The target is a NUDIX domain-containing protein from Treponema.

Target sequence: MRKYKGAGIALFQKQDNDYTILLGKRTIKPNKGKWSIPGGGFEKTDNSLFETAIRELREETGINLSNSVNEKKAIICSFHYPCFEWKTFMFEVASDFHVPERFCYEFSEIKFISLKDIHQYKLAFGVRKEIKKFLIQLYVE

Starting minibinder: SIDAEVAERVALYDAGLLNGRQRRIVELMMSVPKSERQQDGQTEEEEQAEWVREDREVIFAAGGPAAAAEEEQQ

A model of the two together, with the target as the first chain:
Amino acid sequence: MRKYKGAGIALFQKQDNDYTILLGKRTIKPNKGKWSIPGGGFEKTDNSLFETAIRELREETGINLSNSVNEKKAIICSFHYPCFEWKTFMFEVASDFHVPERFCYEFSEIKFISLKDIHQYKLAFGVRKEIKKFLIQLYVE
Amino acid sequence: SIDAEVAERVALYDAGLLNGRQRRIVELMMSVPKSERQQDGQTEEEEQAEWVREDREVIFAAGGPAAAAEEEQQ
């Protein structure tokens, strides 16, 4: 039995006394109507989960990070359960980072959301863990 | 656990033992909502198990005949 593997990228921006996180509102299951990070399943053309995450980000948002980030500097949030492995690679991007016009049908809306306002959003499972992991790492730096 | 690490830093915040940068970070930690189920003392492992259950619904729906057999698990 093969395990399903998947990966995604969480992008954060510093905003004065706040941070924002890039999330998309899902139009299809799983987590339909909830806000999640961009991501998806490992494919045979991927040489690593990081390549999966980069590819899915590009496909779902139009953001191309392949030459803009270093995998070894990512904060990684991992999820493990029977027959499923997932890694979220997390990066801080510049405050002027531009998100291309949306053209992915899997999300009805994609935007940077303030962590101070995050309680107003229905979040997919895992997003809270990702945010907390990022903030803990930021604290110890 | 992550929740324990957050709780520890919140305690330091409440005690006035953090510098300005640390205080702002902990304030952001406190703005992250607990899930409705975490309000009842649910652990990170229990939250992950629920996430797996939701994804199992989608997996079975894509699996054809086996997905039809799983409709009664609502």

All structures and outcomes here are computed rather than measured, with each change in binding reflecting how a model rates the variant's interface.

## V26M/W51F

The binder's V26 rests against target Y139, and its W51 against target Y81, F84 and F125. V26M/W51F ranks lower than the starting design. M26 still reaches Y139, but the binder shifts and F51 only grazes target P30. Leaving the aromatic patch may be costly, though either substitution could be responsible.

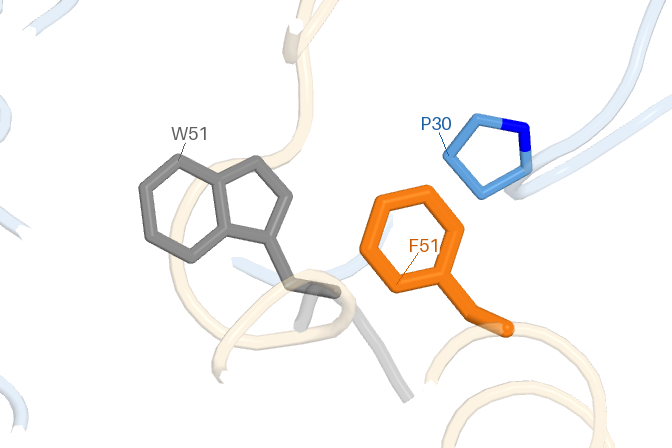
W51F near target P30, with the old binder overlaid on the new pose (old side chain gray, new one orange, target residues blue). These views use one predicted model apiece and draw its polar contacts as dashes; the description keeps to bonds found in a majority of the models.

## W51F

This variant changes only the tryptophan on that patch. Predicted affinity holds about level, and the starting design stays. F51 keeps target F84 and F125, suggesting that the previous loss involved V26M, alone or in combination.

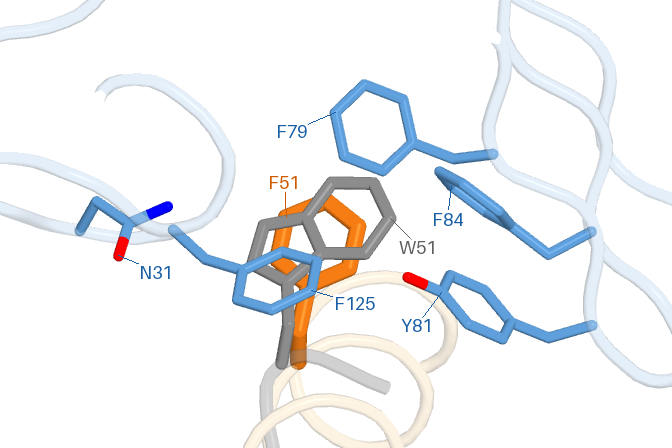
W51F beside target F79, Y81, F84 and F125.

## Q22R/D55S

Binder Q22 lies on target Y139, while D55 skims target P30 and F84. Q22R/D55S brings a predicted gain and becomes the best design so far. R22 adds a hydrogen bond to the Y139 backbone, S55 settles against target Y4, and binder Q48 and E54 form new hydrogen bonds. The longer arginine may help, as may removing a charge near nonpolar rings.

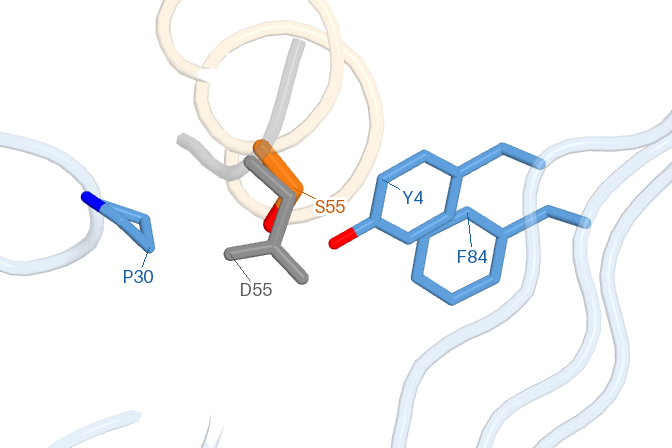
D55S near target Y4, P30 and F84, with the old binder overlaid on the new pose.

## L18V/E54A

The binder's loop residue L18 touches target Y139. Its E54 lies along target K29 and P30 and hydrogen-bonds to the N31 backbone. With L18V/E54A, predicted affinity falls. V18 hardly reaches Y139, A54 retains only P30, and binder E57 loses its salt bridge to K29. Both replacements may simply be too short.

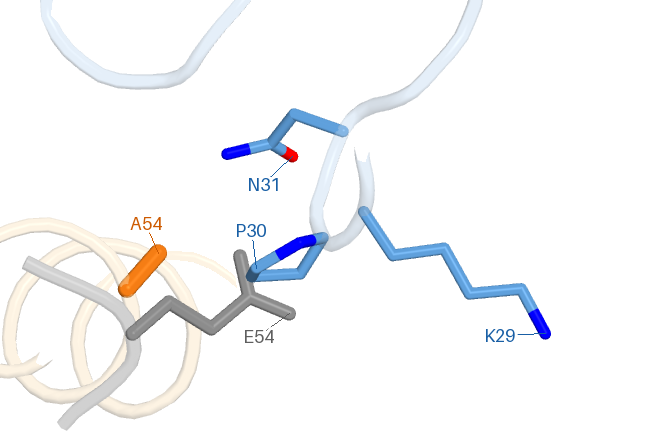
E54A beside target K29, P30 and N31.

## R22W/E36D

Binder R22 holds target Y139 through packing and a hydrogen bond, whereas E36 brushes target K122 and R128. R22W/E36D is expected to be a much weaker binder. W22 trades Y139 for target V140, D36 finds no stable partner, and binder I2 loses its lysine contacts. Giving up Y139 is a plausible contributor.

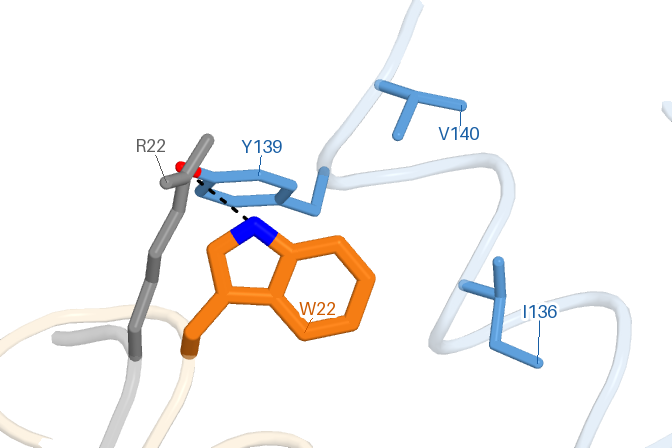
R22W near target I136, Y139 and V140.

## L28A/W51F

Binder L28 contacts target D18, K116 and L135. In the best design so far, W51 nestles among target P30, F79, F84, W86 and F125. The predicted effect of L28A/W51F is negative. A28 touches L115 and L135, and F51 keeps just F84 and F125. Phenylalanine was tolerated earlier, but tryptophan now has more contacts to lose, so either substitution could matter.

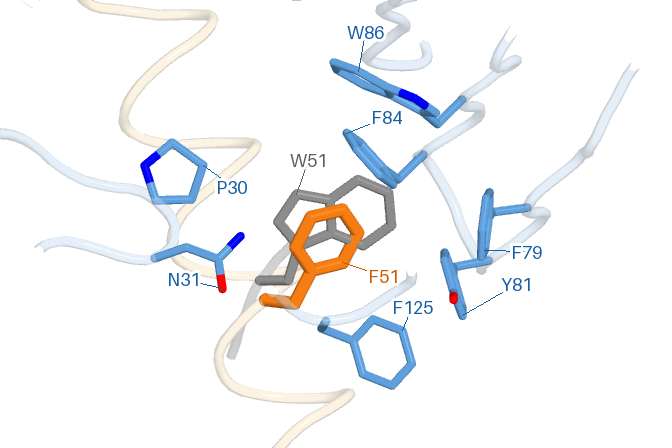
W51F among target P30, F79, F84, W86 and F125.

## W51F/S55A

Here the same tryptophan changes along with binder S55, which sits on target Y4. W51F/S55A ranks lower. F51 touches target P30, Y81, F84 and F125 but misses F79 and W86, while both A55 and binder R56 lose Y4. Together, the smaller ring and missing hydroxyl may seat the third helix less well.

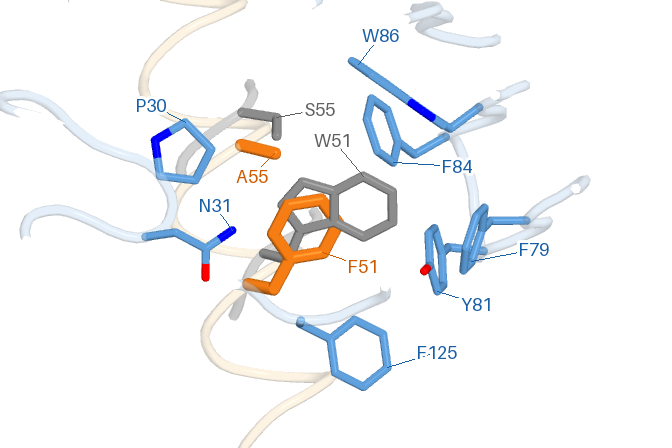
W51F/S55A near target P30, F79, Y81, F84, W86 and F125.

## I2W/E72I

In the first helix, binder I2 lies against target K129, K132 and K133. At the far end, E72 just reaches target M1. I2W/E72I gives a predicted loss. W2 contacts K133 and I136, I72 meets target K3, and binder V6 loses I136. The bulky ring may fit the lysines' hydrocarbon stems less neatly, although it is not tested alone.

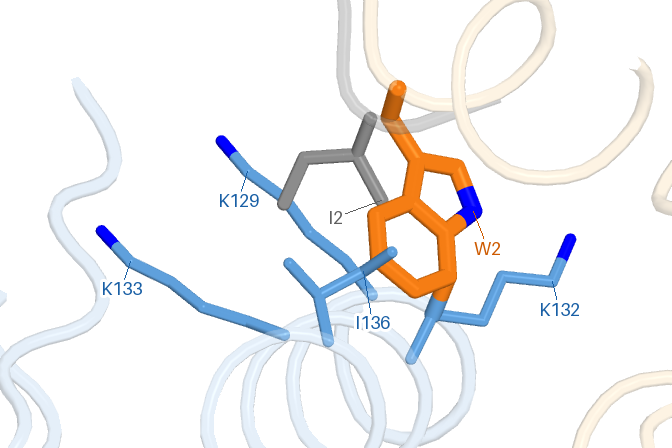
I2W beside target K129, K132, K133 and I136.

## R21F/L28I

Binder R21 hydrogen-bonds to the backbone of target L138, and L28 sits against target D18, K116 and L135. R21F/L28I ranks about the same and is not carried forward. F21 packs against L138 instead, while I28 preserves leucine's partners and adds L115. Nonpolar contact may make up for the missing hydrogen bond.

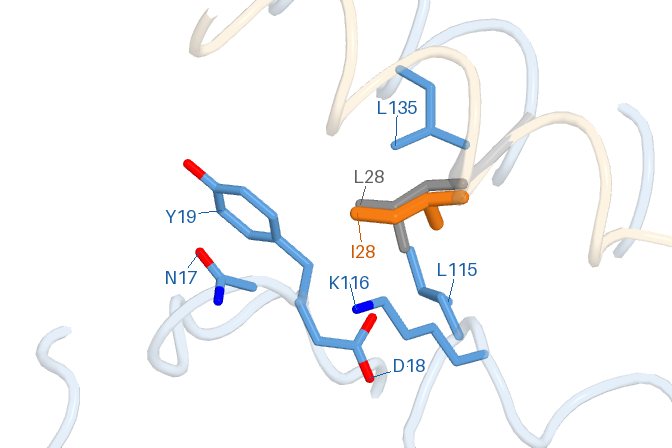
L28I among target D18, L115, K116 and L135.

## M29G/E47A

Binder M29 covers target L135 and I136, while E47 touches target F125 and forms a salt bridge with R128. Predicted affinity falls sharply for M29G/E47A. Neither new residue keeps a stable contact, and the binder shifts. The pair removes hydrophobic packing and a charge pairing at once, and glycine may also destabilize the second helix.

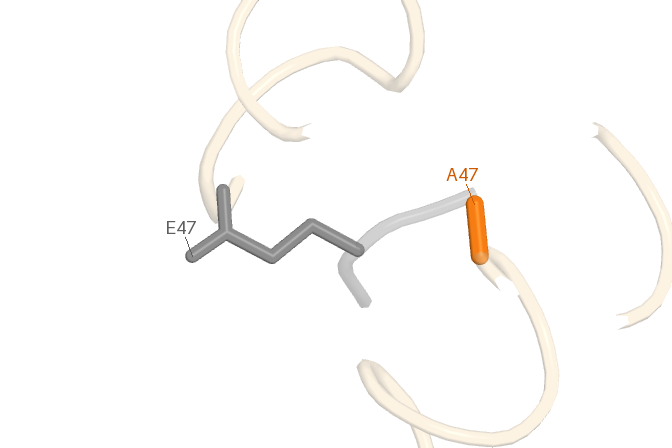
E47A with the old binder overlaid on the new pose and no target residue close enough to draw.

## I2D/R56F

Binder I2 rests on the target's lysine stems, and R56 lies on target Y4 while hydrogen-bonding to the C83 backbone. I2D/R56F produces a large predicted loss. No reliable binding pose emerges, so explanations are tentative: aspartate offers little nonpolar surface, and phenylalanine's side chain cannot replace arginine's hydrogen bond.

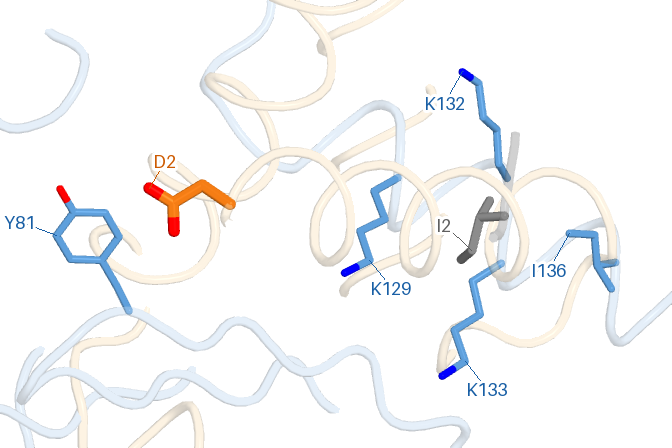
I2D near target K129, K132, K133 and I136, with the variant overlaid on the earlier design's pose.

## D40N

The binder's D40 sits in a loop with no consistent target contact. D40N leaves predicted affinity essentially unchanged and is not kept. N40 also lacks a partner. Binder E47 loses its salt bridge to target R128, hinting that this pairing is dispensable.

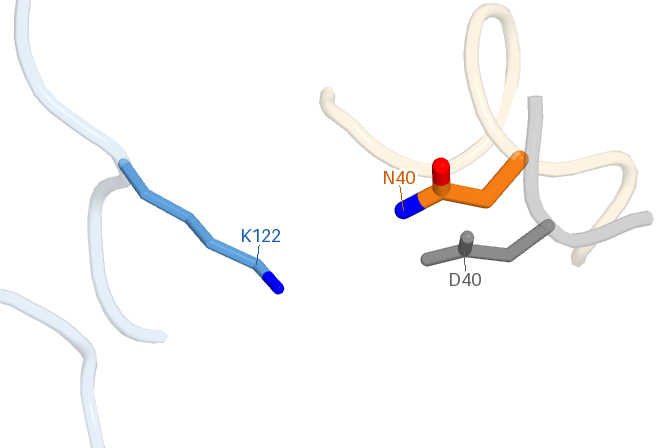
D40N near target K122.

## A67F

Binder A67, in the fourth helix, has no regular target partner either. The predicted effect of A67F is neutral, so alanine stays. Binder P65 picks up target E43, but F67 itself makes no lasting contact, which probably explains why the ring adds nothing.

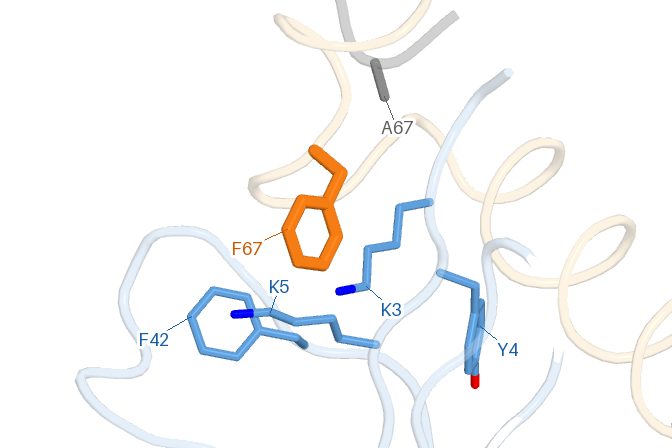
A67F near target K3, Y4, K5 and F42.

## L18D/S31Q

Binder L18 leans on target Y139, and S31 hydrogen-bonds to the backbone of target L115. L18D/S31Q ranks far lower, and the model cannot place the binder with confidence. A charge may suit the tyrosine ring poorly, or glutamine may be too long for serine's spot.

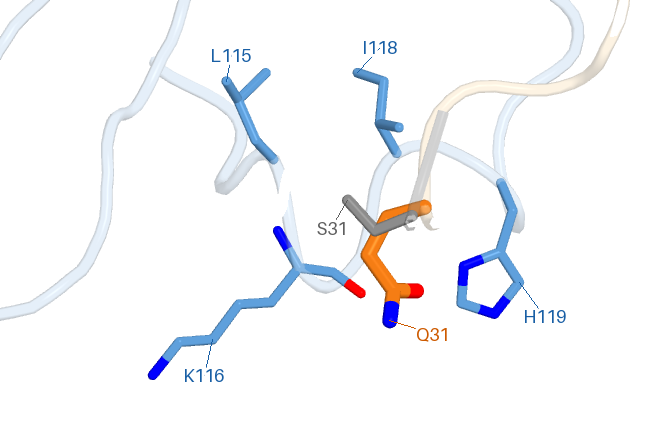
S31Q near target L115, K116, I118 and H119.

## W51Y

This variant puts tyrosine in place of the binder tryptophan that contacts target P30, F79, F84, W86 and F125. W51Y is expected to be a weaker binder. Y51 gains target N31 but loses F79 and W86, the pose moves, and binder S55 and R56 leave target Y4. Like phenylalanine, tyrosine seems unable to span the whole patch.

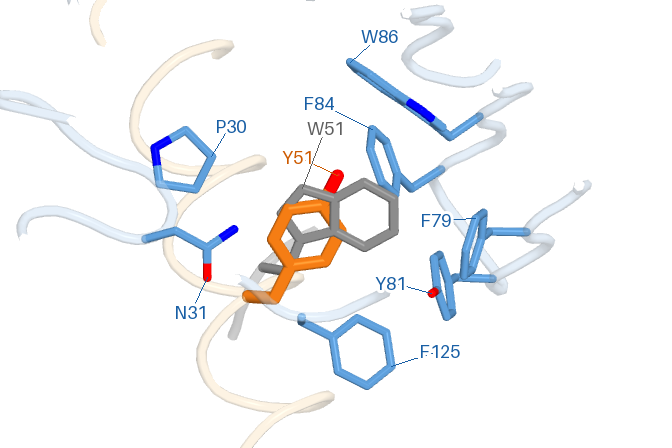
W51Y among target P30, N31, F79, F84, W86 and F125.

## L18F

L18F enlarges the binder leucine that touches target Y139. Its predicted effect is negative. F18 still meets Y139, so the contacts do not explain the loss.

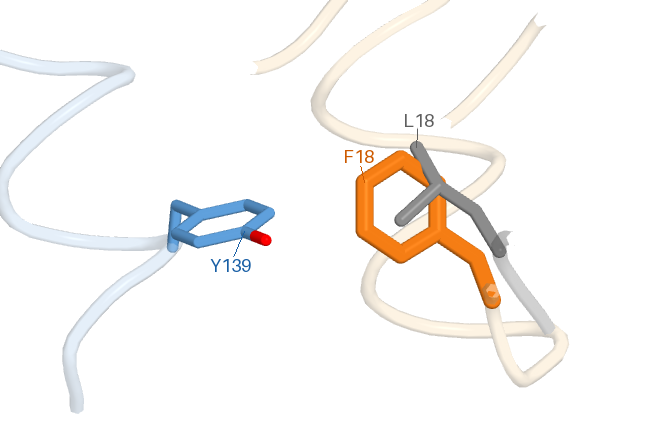
L18F beside target Y139.

## I59Y

Binder I59, in the third helix, rests on target Y4. With I59Y, predicted affinity rises, and the substitution is kept. Y59 retains Y4, extends to target G41 and F42, and hydrogen-bonds to the F42 backbone. Binder F60, P65 and A68 also gain contacts, although Q48 loses its hydrogen bond. Tyrosine likely suits this spot because it combines a ring for packing with a hydroxyl that can reach the target's backbone.

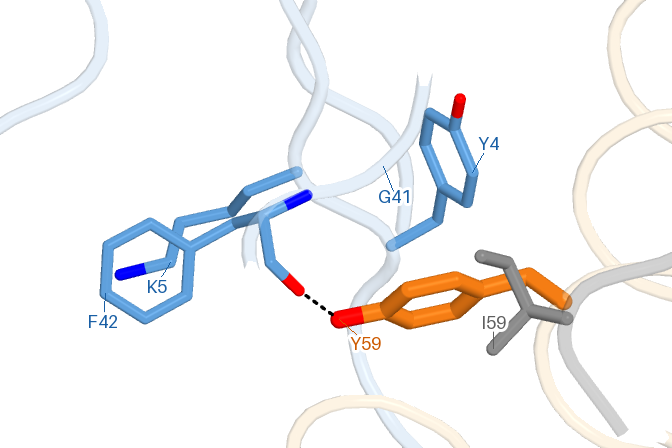
I59Y beside target Y4, K5, G41 and F42.

## What this target wants

The best design overall carries Q22R/D55S/I59Y and ranks higher than the start, with a confidently predicted interface.

Final sequence: SIDAEVAERVALYDAGLLNGRRRRIVELMMSVPKSERQQDGQTEEEEQAEWVRESREVYFAAGGPAAAAEEEQQ

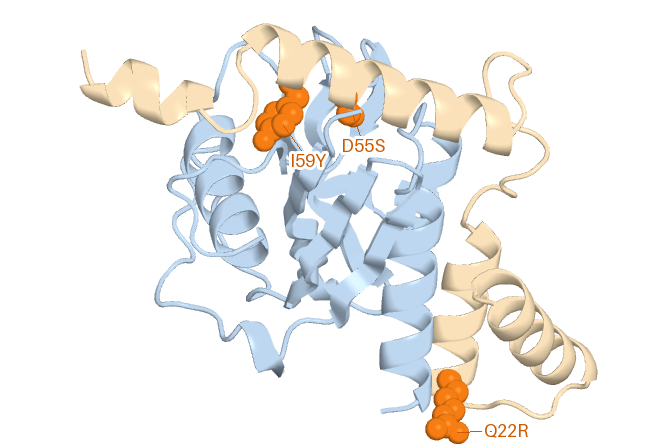
The final complex, with the target pale blue, the binder pale orange and the side chains that differ from the start as orange spheres.

Along the target helix running from R128 to V140, the predictions favor nonpolar packing from binder I2, V6, I25, L28 and M29, with isoleucine apparently acceptable at 28. Around target Y139, they favor leucine at binder position 18 and arginine at 22, and possibly valine over methionine at 26.

On the binder's third helix, they favor tryptophan at 51 for the aromatic patch, a small serine at 55 against target Y4, and tyrosine at 59 to reach target F42. Binder E54 and R56 supply hydrogen bonds to the target backbone. The evidence is most direct for L18, W51 and Y59, each tested by a single substitution, whereas R22 and S55 share their predicted gain.

The predictions argue against stripping side chains from packed positions or putting aspartate where a nonpolar residue meets the target, though those substitutions all came in pairs. They also discourage adding aromatic rings indiscriminately: the one that clearly helps keeps its existing partner while reaching new surface and making a hydrogen bond.